Interviewer: The target is a carrier domain-containing protein, with this sequence: MDKAAFFAAIAEILEVDGSGLTGEENVRDIGNWDSLSVISFVAMVDSDLGRIVDGEKLKSAVTLNDLAAVAGL

The starting binder is a nanobody: QLQLVESGGGLVQAGGSMRLSCAASRNIAKYAVGWHRQAPGKQRELVAKIHLTRTKYADSVKGRFTISRDNTKNTVYLQMNSLKVEDTAVYYCAAINFDTLRLYWGQGTQVTVSS

This is the structural model for those sequences.
Amino acid sequence: MDKAAFFAAIAEILEVDGSGLTGEENVRDIGNWDSLSVISFVAMVDSDLGRIVDGEKLKSAVTLNDLAAVAGL
Amino acid sequence: QLQLVESGGGLVQAGGSMRLSCAASRNIAKYAVGWHRQAPGKQRELVAKIHLTRTKYADSVKGRFTISRDNTKNTVYLQMNSLKVEDTAVYYCAAINFDTLRLYWGQGTQVTVSS
Repeated sequence: MDKAAFFAAIAEILEVDGSGLTGEENVRDIGNWDSLSVISFVAMVDSDLGRIVDGEKLKSAVTLNDLAAVAGL
Repeated sequence: QLQLVESGGGLVQAGGSMRLSCAASRNIAKYAVGWHRQAPGKQRELVAKIHLTRTKYADSVKGRFTISRDNTKNTVYLQMNSLKVEDTAVYYCAAINFDTLRLYWGQGTQVTVSS
């Protein structure tokens, strides 16, 4: 999964249009990042990427690039 | 350690209904819970998710599937109506405590929809 595909997956989780994402956006500005978003994200990283999300790293994430780093990208 | 056990899967004819259960080994009232499915040769995909009273569904199942929970039984359900052959998959329950972000998966239950 490259970063463009990753940003598209995050946009789908947030139920927003993913066109034009650069990775510098604050994830909470582009959509509603809540507990339902979190379970989808953690499940995707586990099932699609085979990786375990570090909870402290996720709690401190601000941008889409930060989420990509949490996912190991 | 949280254990999740799915049940209720099996063979059903297209247009039929089926209810899946995800029984948890401890209280999961505060957990976010999701049903996911994996068809042969495909990636696992979200079907429905619930946290507290909020629910969301994949577009492919909206209007046909309903997620619910009974906190007195530590159980989450997926009611599946108007089933299609395309709904054939192994269905997995997933749960996460938002505070710890640790994800738990069940072992899955097979749903087969025949034409």

Where do they meet?

Designer: At a mostly helical site. The target's Leu36, Val38, Ile39, Val42 and Ala43 form a hydrophobic patch, accompanied by polar Ser35 and Ser40 and charged Glu15, Asp34, Asp46 and Lys59. The nanobody engages it with all three CDR loops and some framework residues. Numbering runs sequentially along each chain, not by an antibody scheme. Both structures and outcomes come from computer prediction, not laboratory measurement. Each mutant is compared with its parent, the best design so far.

Interviewer: What does I96L in CDR3 do?

Designer: It is predicted to boost binding greatly, and the mutant becomes the parent. Ile96 rests against the target's Ile39 and Val42, while leucine keeps both and reaches Val38 too. Branching farther from the backbone probably fits this hydrophobic surface better. The gain comes despite a lost hydrogen bond between the binder's Asp99 backbone and the target's Lys59.

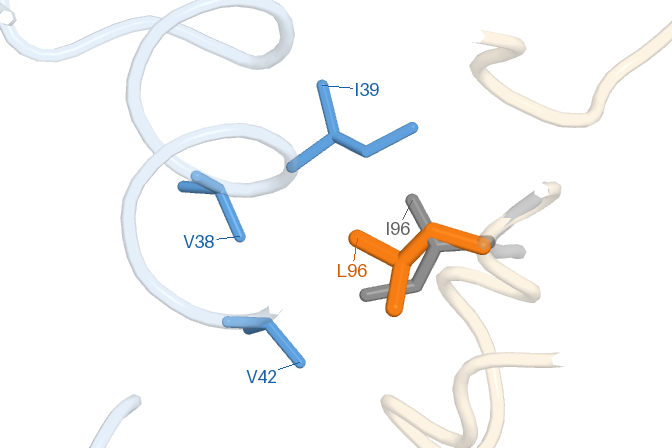
I96L, with the old side chain in gray, the new one in orange, and target residues Val38, Ile39 and Val42 in blue. In every panel, a dashed line is a polar contact in that particular model; the text follows the consensus of the predictions, so the two can differ.

Interviewer: How about A32F in CDR1?

Designer: That mutant is predicted to bind far more weakly. Ala32 lies against the target's Ile39, and with phenylalanine there is no reliable model of the complex. The ring may simply be too large for the space.

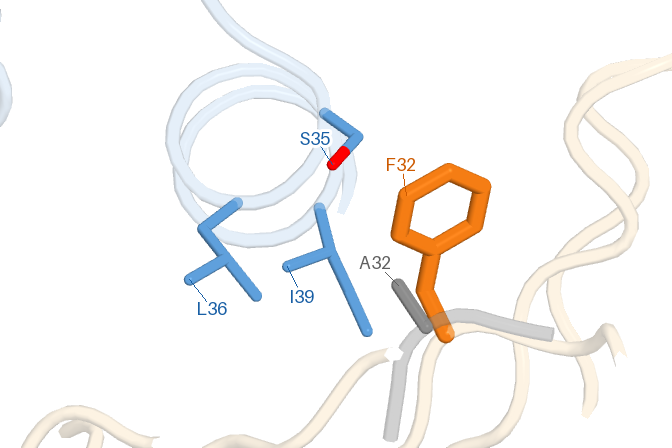
A32F beside the target's Ser35, Leu36 and Ile39.

Interviewer: And K56V in CDR2?

Designer: It is predicted to diminish binding. Lys56 forms a salt bridge with the target's Glu15 and leans on its Leu36. Valine, short and uncharged, only grazes them, so both reach and charge seem useful here.

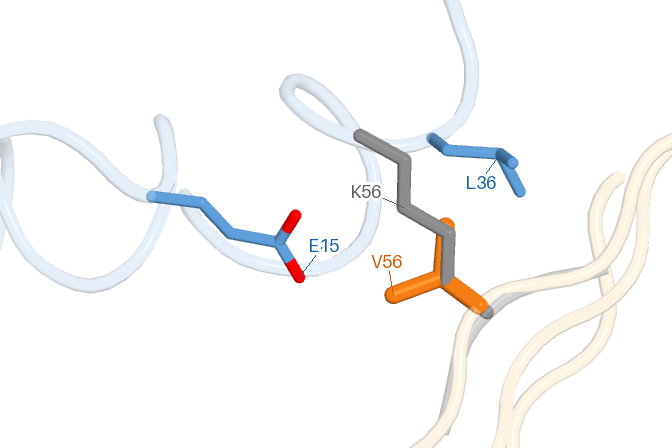
K56V with the target's Glu15 and Leu36.

Interviewer: What happens with L52R, in the same loop?

Designer: The mutation is predicted to be neutral, so the parent stays. Neither leucine nor arginine keeps a consistent contact with the target, which may be why even an added charge makes little difference.

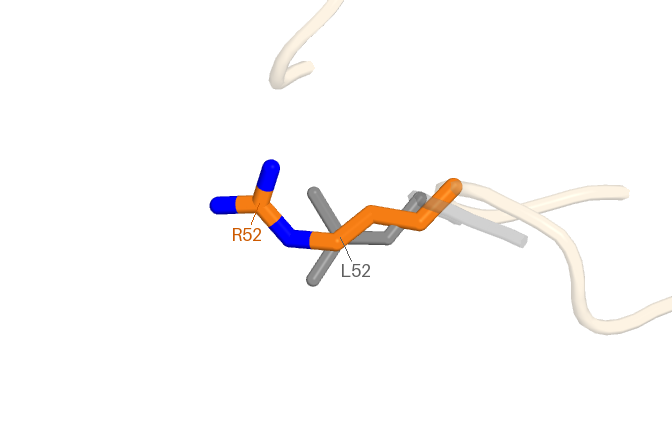
L52R, with no target residue near enough to draw.

Interviewer: What about D99A in CDR3?

Designer: Predicted binding is essentially unchanged. In this parent Asp99 only brushes the target's Lys59, and alanine has no lasting contact. The acidic side chain apparently contributes little, despite the opposite charge nearby.

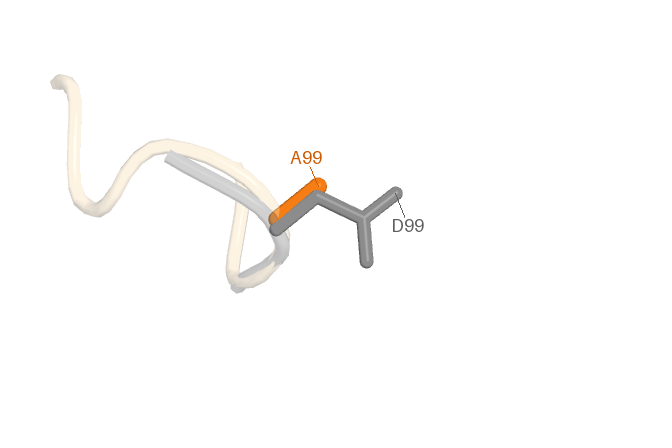
D99A, with no target residue within drawing range.

Interviewer: And D99E?

Designer: This is also predicted to be neutral, and Asp99 stays. Glutamate carries the same charge on a longer arm, yet its contact with the target's Lys59 remains marginal. Extra reach alone does not create a salt bridge.

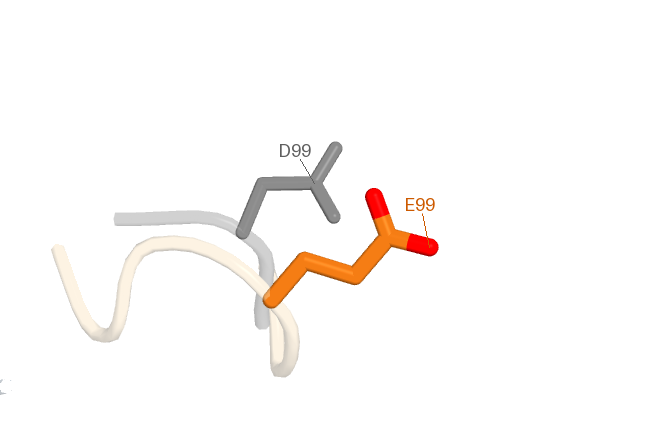
D99E, with no target residue close enough to show.

Interviewer: How does T55V in CDR2 fare?

Designer: It is predicted to bind about as tightly as the parent and is not kept. Valine replaces threonine's hydroxyl with a methyl group while preserving its shape. Both merely skim the target's Leu36, probably too lightly for the added hydrophobicity to count.

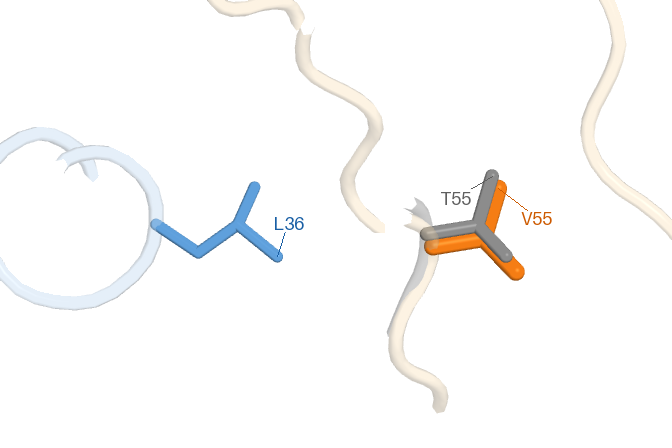
T55V near the target's Leu36.

Interviewer: Back in CDR1, what does A32N do?

Designer: It is predicted to be strongly deleterious. Where alanine fits against the target's Ile39, asparagine leaves the binding arrangement uncertain. Polar asparagine and aromatic phenylalanine are both larger than alanine, which suggests a size limit, though burying an amide could carry its own cost.

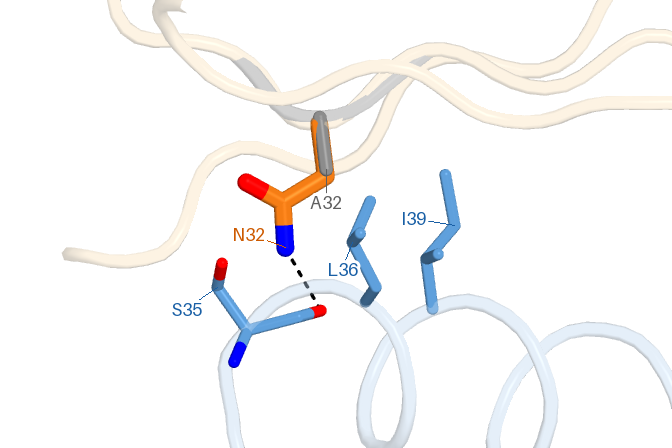
A32N alongside the target's Ser35, Leu36 and Ile39.

Interviewer: What comes of I50M in CDR2?

Designer: No real change in binding is predicted, so isoleucine remains. It hardly reaches the target's Leu36, and the more flexible methionine makes no more of that contact.

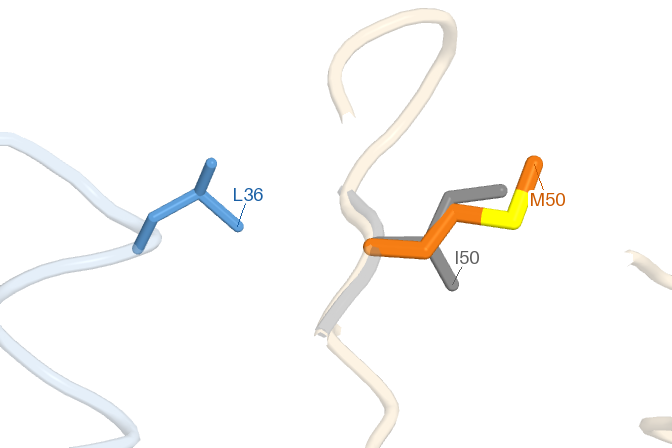
I50M with the target's Leu36.

Interviewer: And G34F in CDR1?

Designer: This mutation is predicted to diminish binding sharply. The binder's Gly34 has only a glancing contact with the target's Ile39, and the mutant cannot be placed on the target with confidence. A ring where there was no side chain may crowd the interface or disturb the nanobody's own packing.

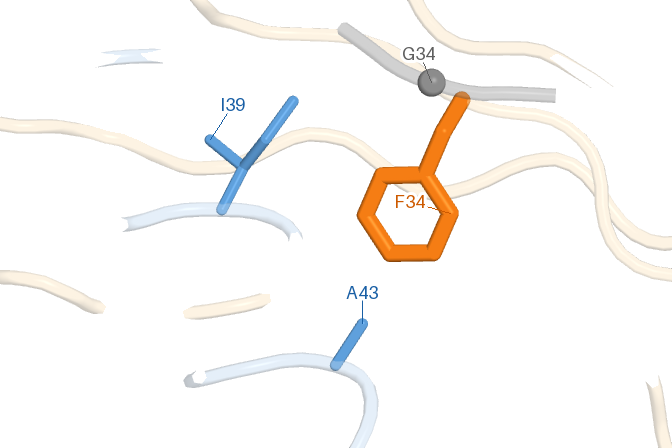
G34F with the target's Ile39 and Ala43.

Interviewer: What does L96V in CDR3 give?

Designer: Much weaker predicted binding, so leucine stays. Leu96 spans the target's Val38, Ile39 and Val42, whereas valine retains only Ile39. The binder's Leu103 also loses the target's Ala43, although the Asp99 backbone hydrogen bond returns. Both valine and isoleucine trail leucine, consistent with this position rewarding fuller coverage of the patch.

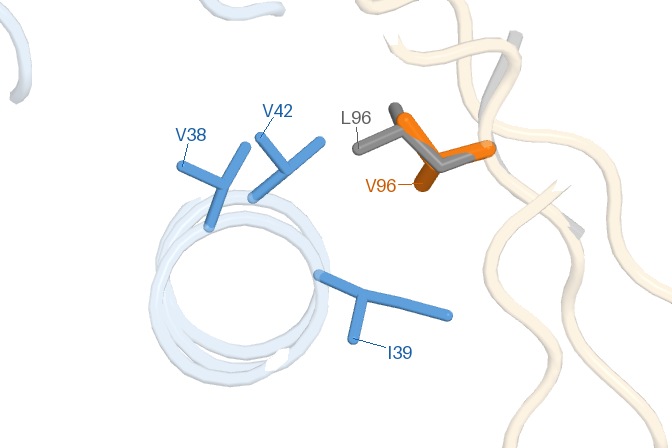
L96V beside the target's Val38, Ile39 and Val42.

Interviewer: How about K49W in CDR2?

Designer: It is predicted to be highly deleterious. Lys49 lies along the target's Leu36 and hydrogen bonds to that residue's backbone and to the target's Ser40. Tryptophan trades all this for contact with the target's Ile39. Elsewhere, the binder's His51 and Leu96 lose their packing against the target's Leu36 and Val42 respectively, and its Arg54 loses a hydrogen bond to the target's Ser35. The bulky ring seems to unsettle the surrounding interface.

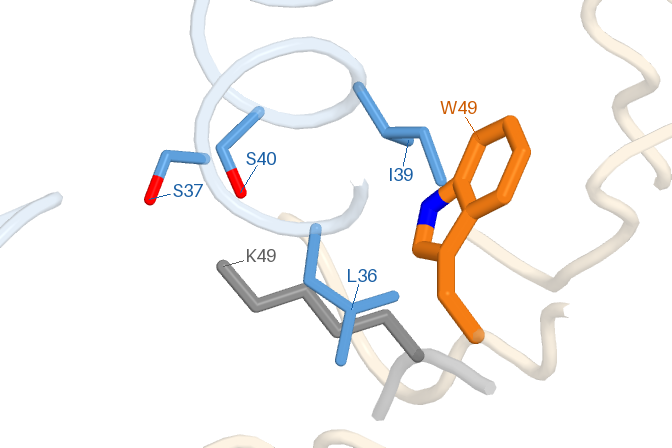
K49W with the target's Leu36, Ser37, Ile39 and Ser40.

Interviewer: What happens with Y31W in CDR1?

Designer: The mutant is predicted to bind more tightly and becomes the parent, carrying I96L with it. Neither tyrosine nor the larger tryptophan holds a stable contact with the target, so the contacts do not explain the gain.

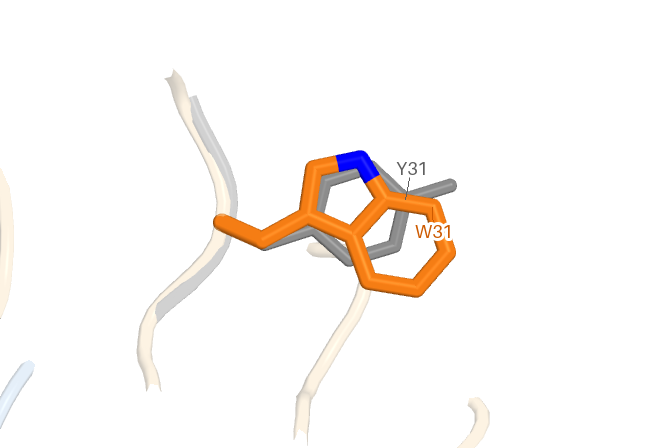
Y31W, with no target residue near enough to appear.

Interviewer: And L101A in CDR3?

Designer: It is predicted to diminish binding. Leu101 nestles against the target's Gly55, Leu58 and Lys59, while alanine makes only faint contact with the target's Val42, Val53 and Gly55. A methyl group is probably too small to cover this part of the site.

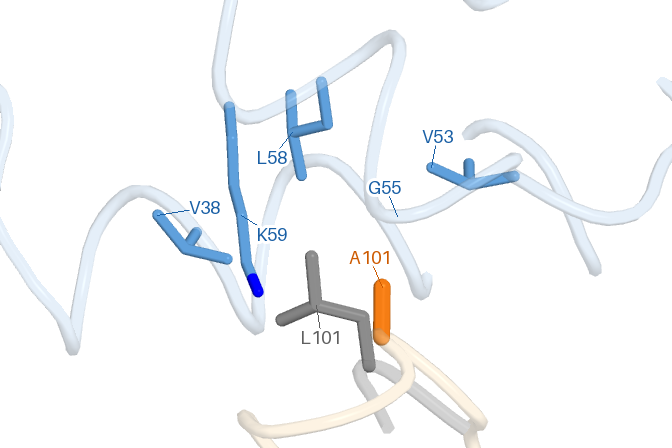
L101A with the target's Val38, Val53, Gly55, Leu58 and Lys59.

Interviewer: What about H51M in CDR2?

Designer: This mutant is predicted to bind much more weakly. Both side chains sit against the target's Ser35 and Leu36, but only histidine hydrogen bonds to Ser35. That points to the polar bond, perhaps along with the ring's shape, as something methionine cannot replace.

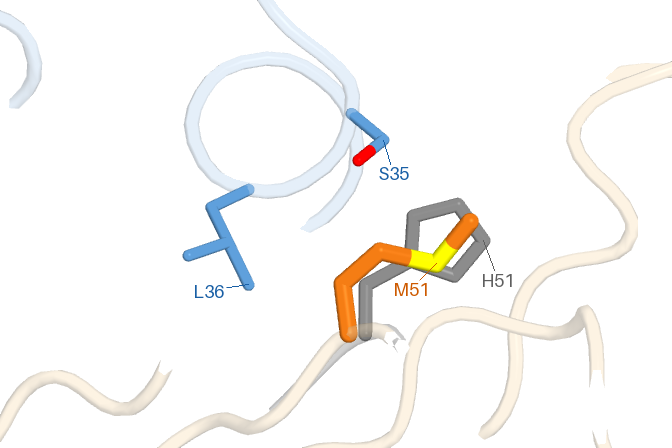
H51M beside the target's Ser35 and Leu36.

Interviewer: How does F98L in CDR3 fare?

Designer: It is predicted to be beneficial and is carried forward. Phe98 contacts the target's Ser35 and Val38. Leucine keeps only Ser35, but the binder's Asp99 backbone regains its hydrogen bond to the target's Lys59. A smaller side chain may let the loop settle better. That bond also appears in poorer designs, however, so it is an uncertain explanation.

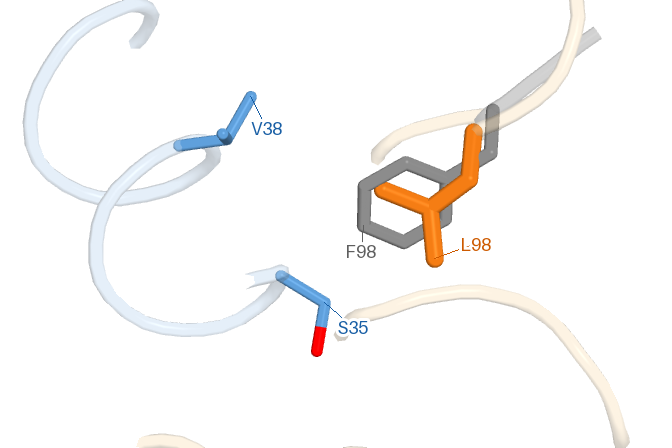
F98L with the target's Ser35 and Val38.

Interviewer: Which design comes out best overall?

Designer: The one combining Y31W, I96L and F98L, which is predicted to bind far more tightly than the start, with a confidently modelled interface. Its sequence is: QLQLVESGGGLVQAGGSMRLSCAASRNIAKWAVGWHRQAPGKQRELVAKIHLTRTKYADSVKGRFTISRDNTKNTVYLQMNSLKVEDTAVYYCAALNLDTLRLYWGQGTQVTVSS

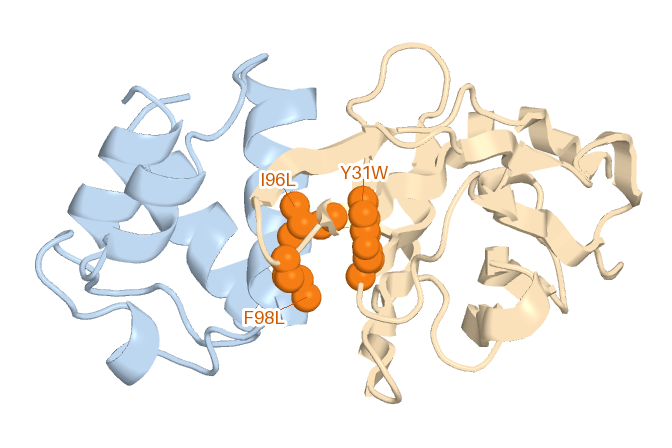
The whole final complex, with the target in pale blue, the binder in pale orange, and the side chains changed by Y31W, I96L and F98L as orange spheres.

Interviewer: So what does this target want from a binder?

Designer: The predictions favor well-fitted aliphatic side chains in CDR3: Leu96 across the target's Val38, Ile39 and Val42, and Leu101 against its Gly55, Leu58 and Lys59. In CDR2 they favor specific polar partners: Lys49 for the target's Leu36 backbone and Ser40, His51 for its Ser35, and Lys56 for its Glu15. They also prefer Leu98 and Trp31 in the binder, for less clear reasons.

The binder's Arg54 forms a salt bridge with the target's Asp34, and the binder's Arg44, Leu103 and Trp105 extend the interface, but no mutant tests their importance. The substitutions tried at binder positions 50, 52, 55 and 99 make little difference.

Interviewer: And what should a design avoid?

Designer: The predictions disfavor enlarging the binder's Ala32 or putting a bulky ring at its Gly34, shortening Leu96 or Leu101, and exchanging the polar contacts of Lys49, His51 or Lys56 for hydrophobic side chains. They favor keeping those CDR1 positions small, so that leucines can cover the hydrophobic surface while CDR2 supplies hydrogen bonds and salt bridges beside it.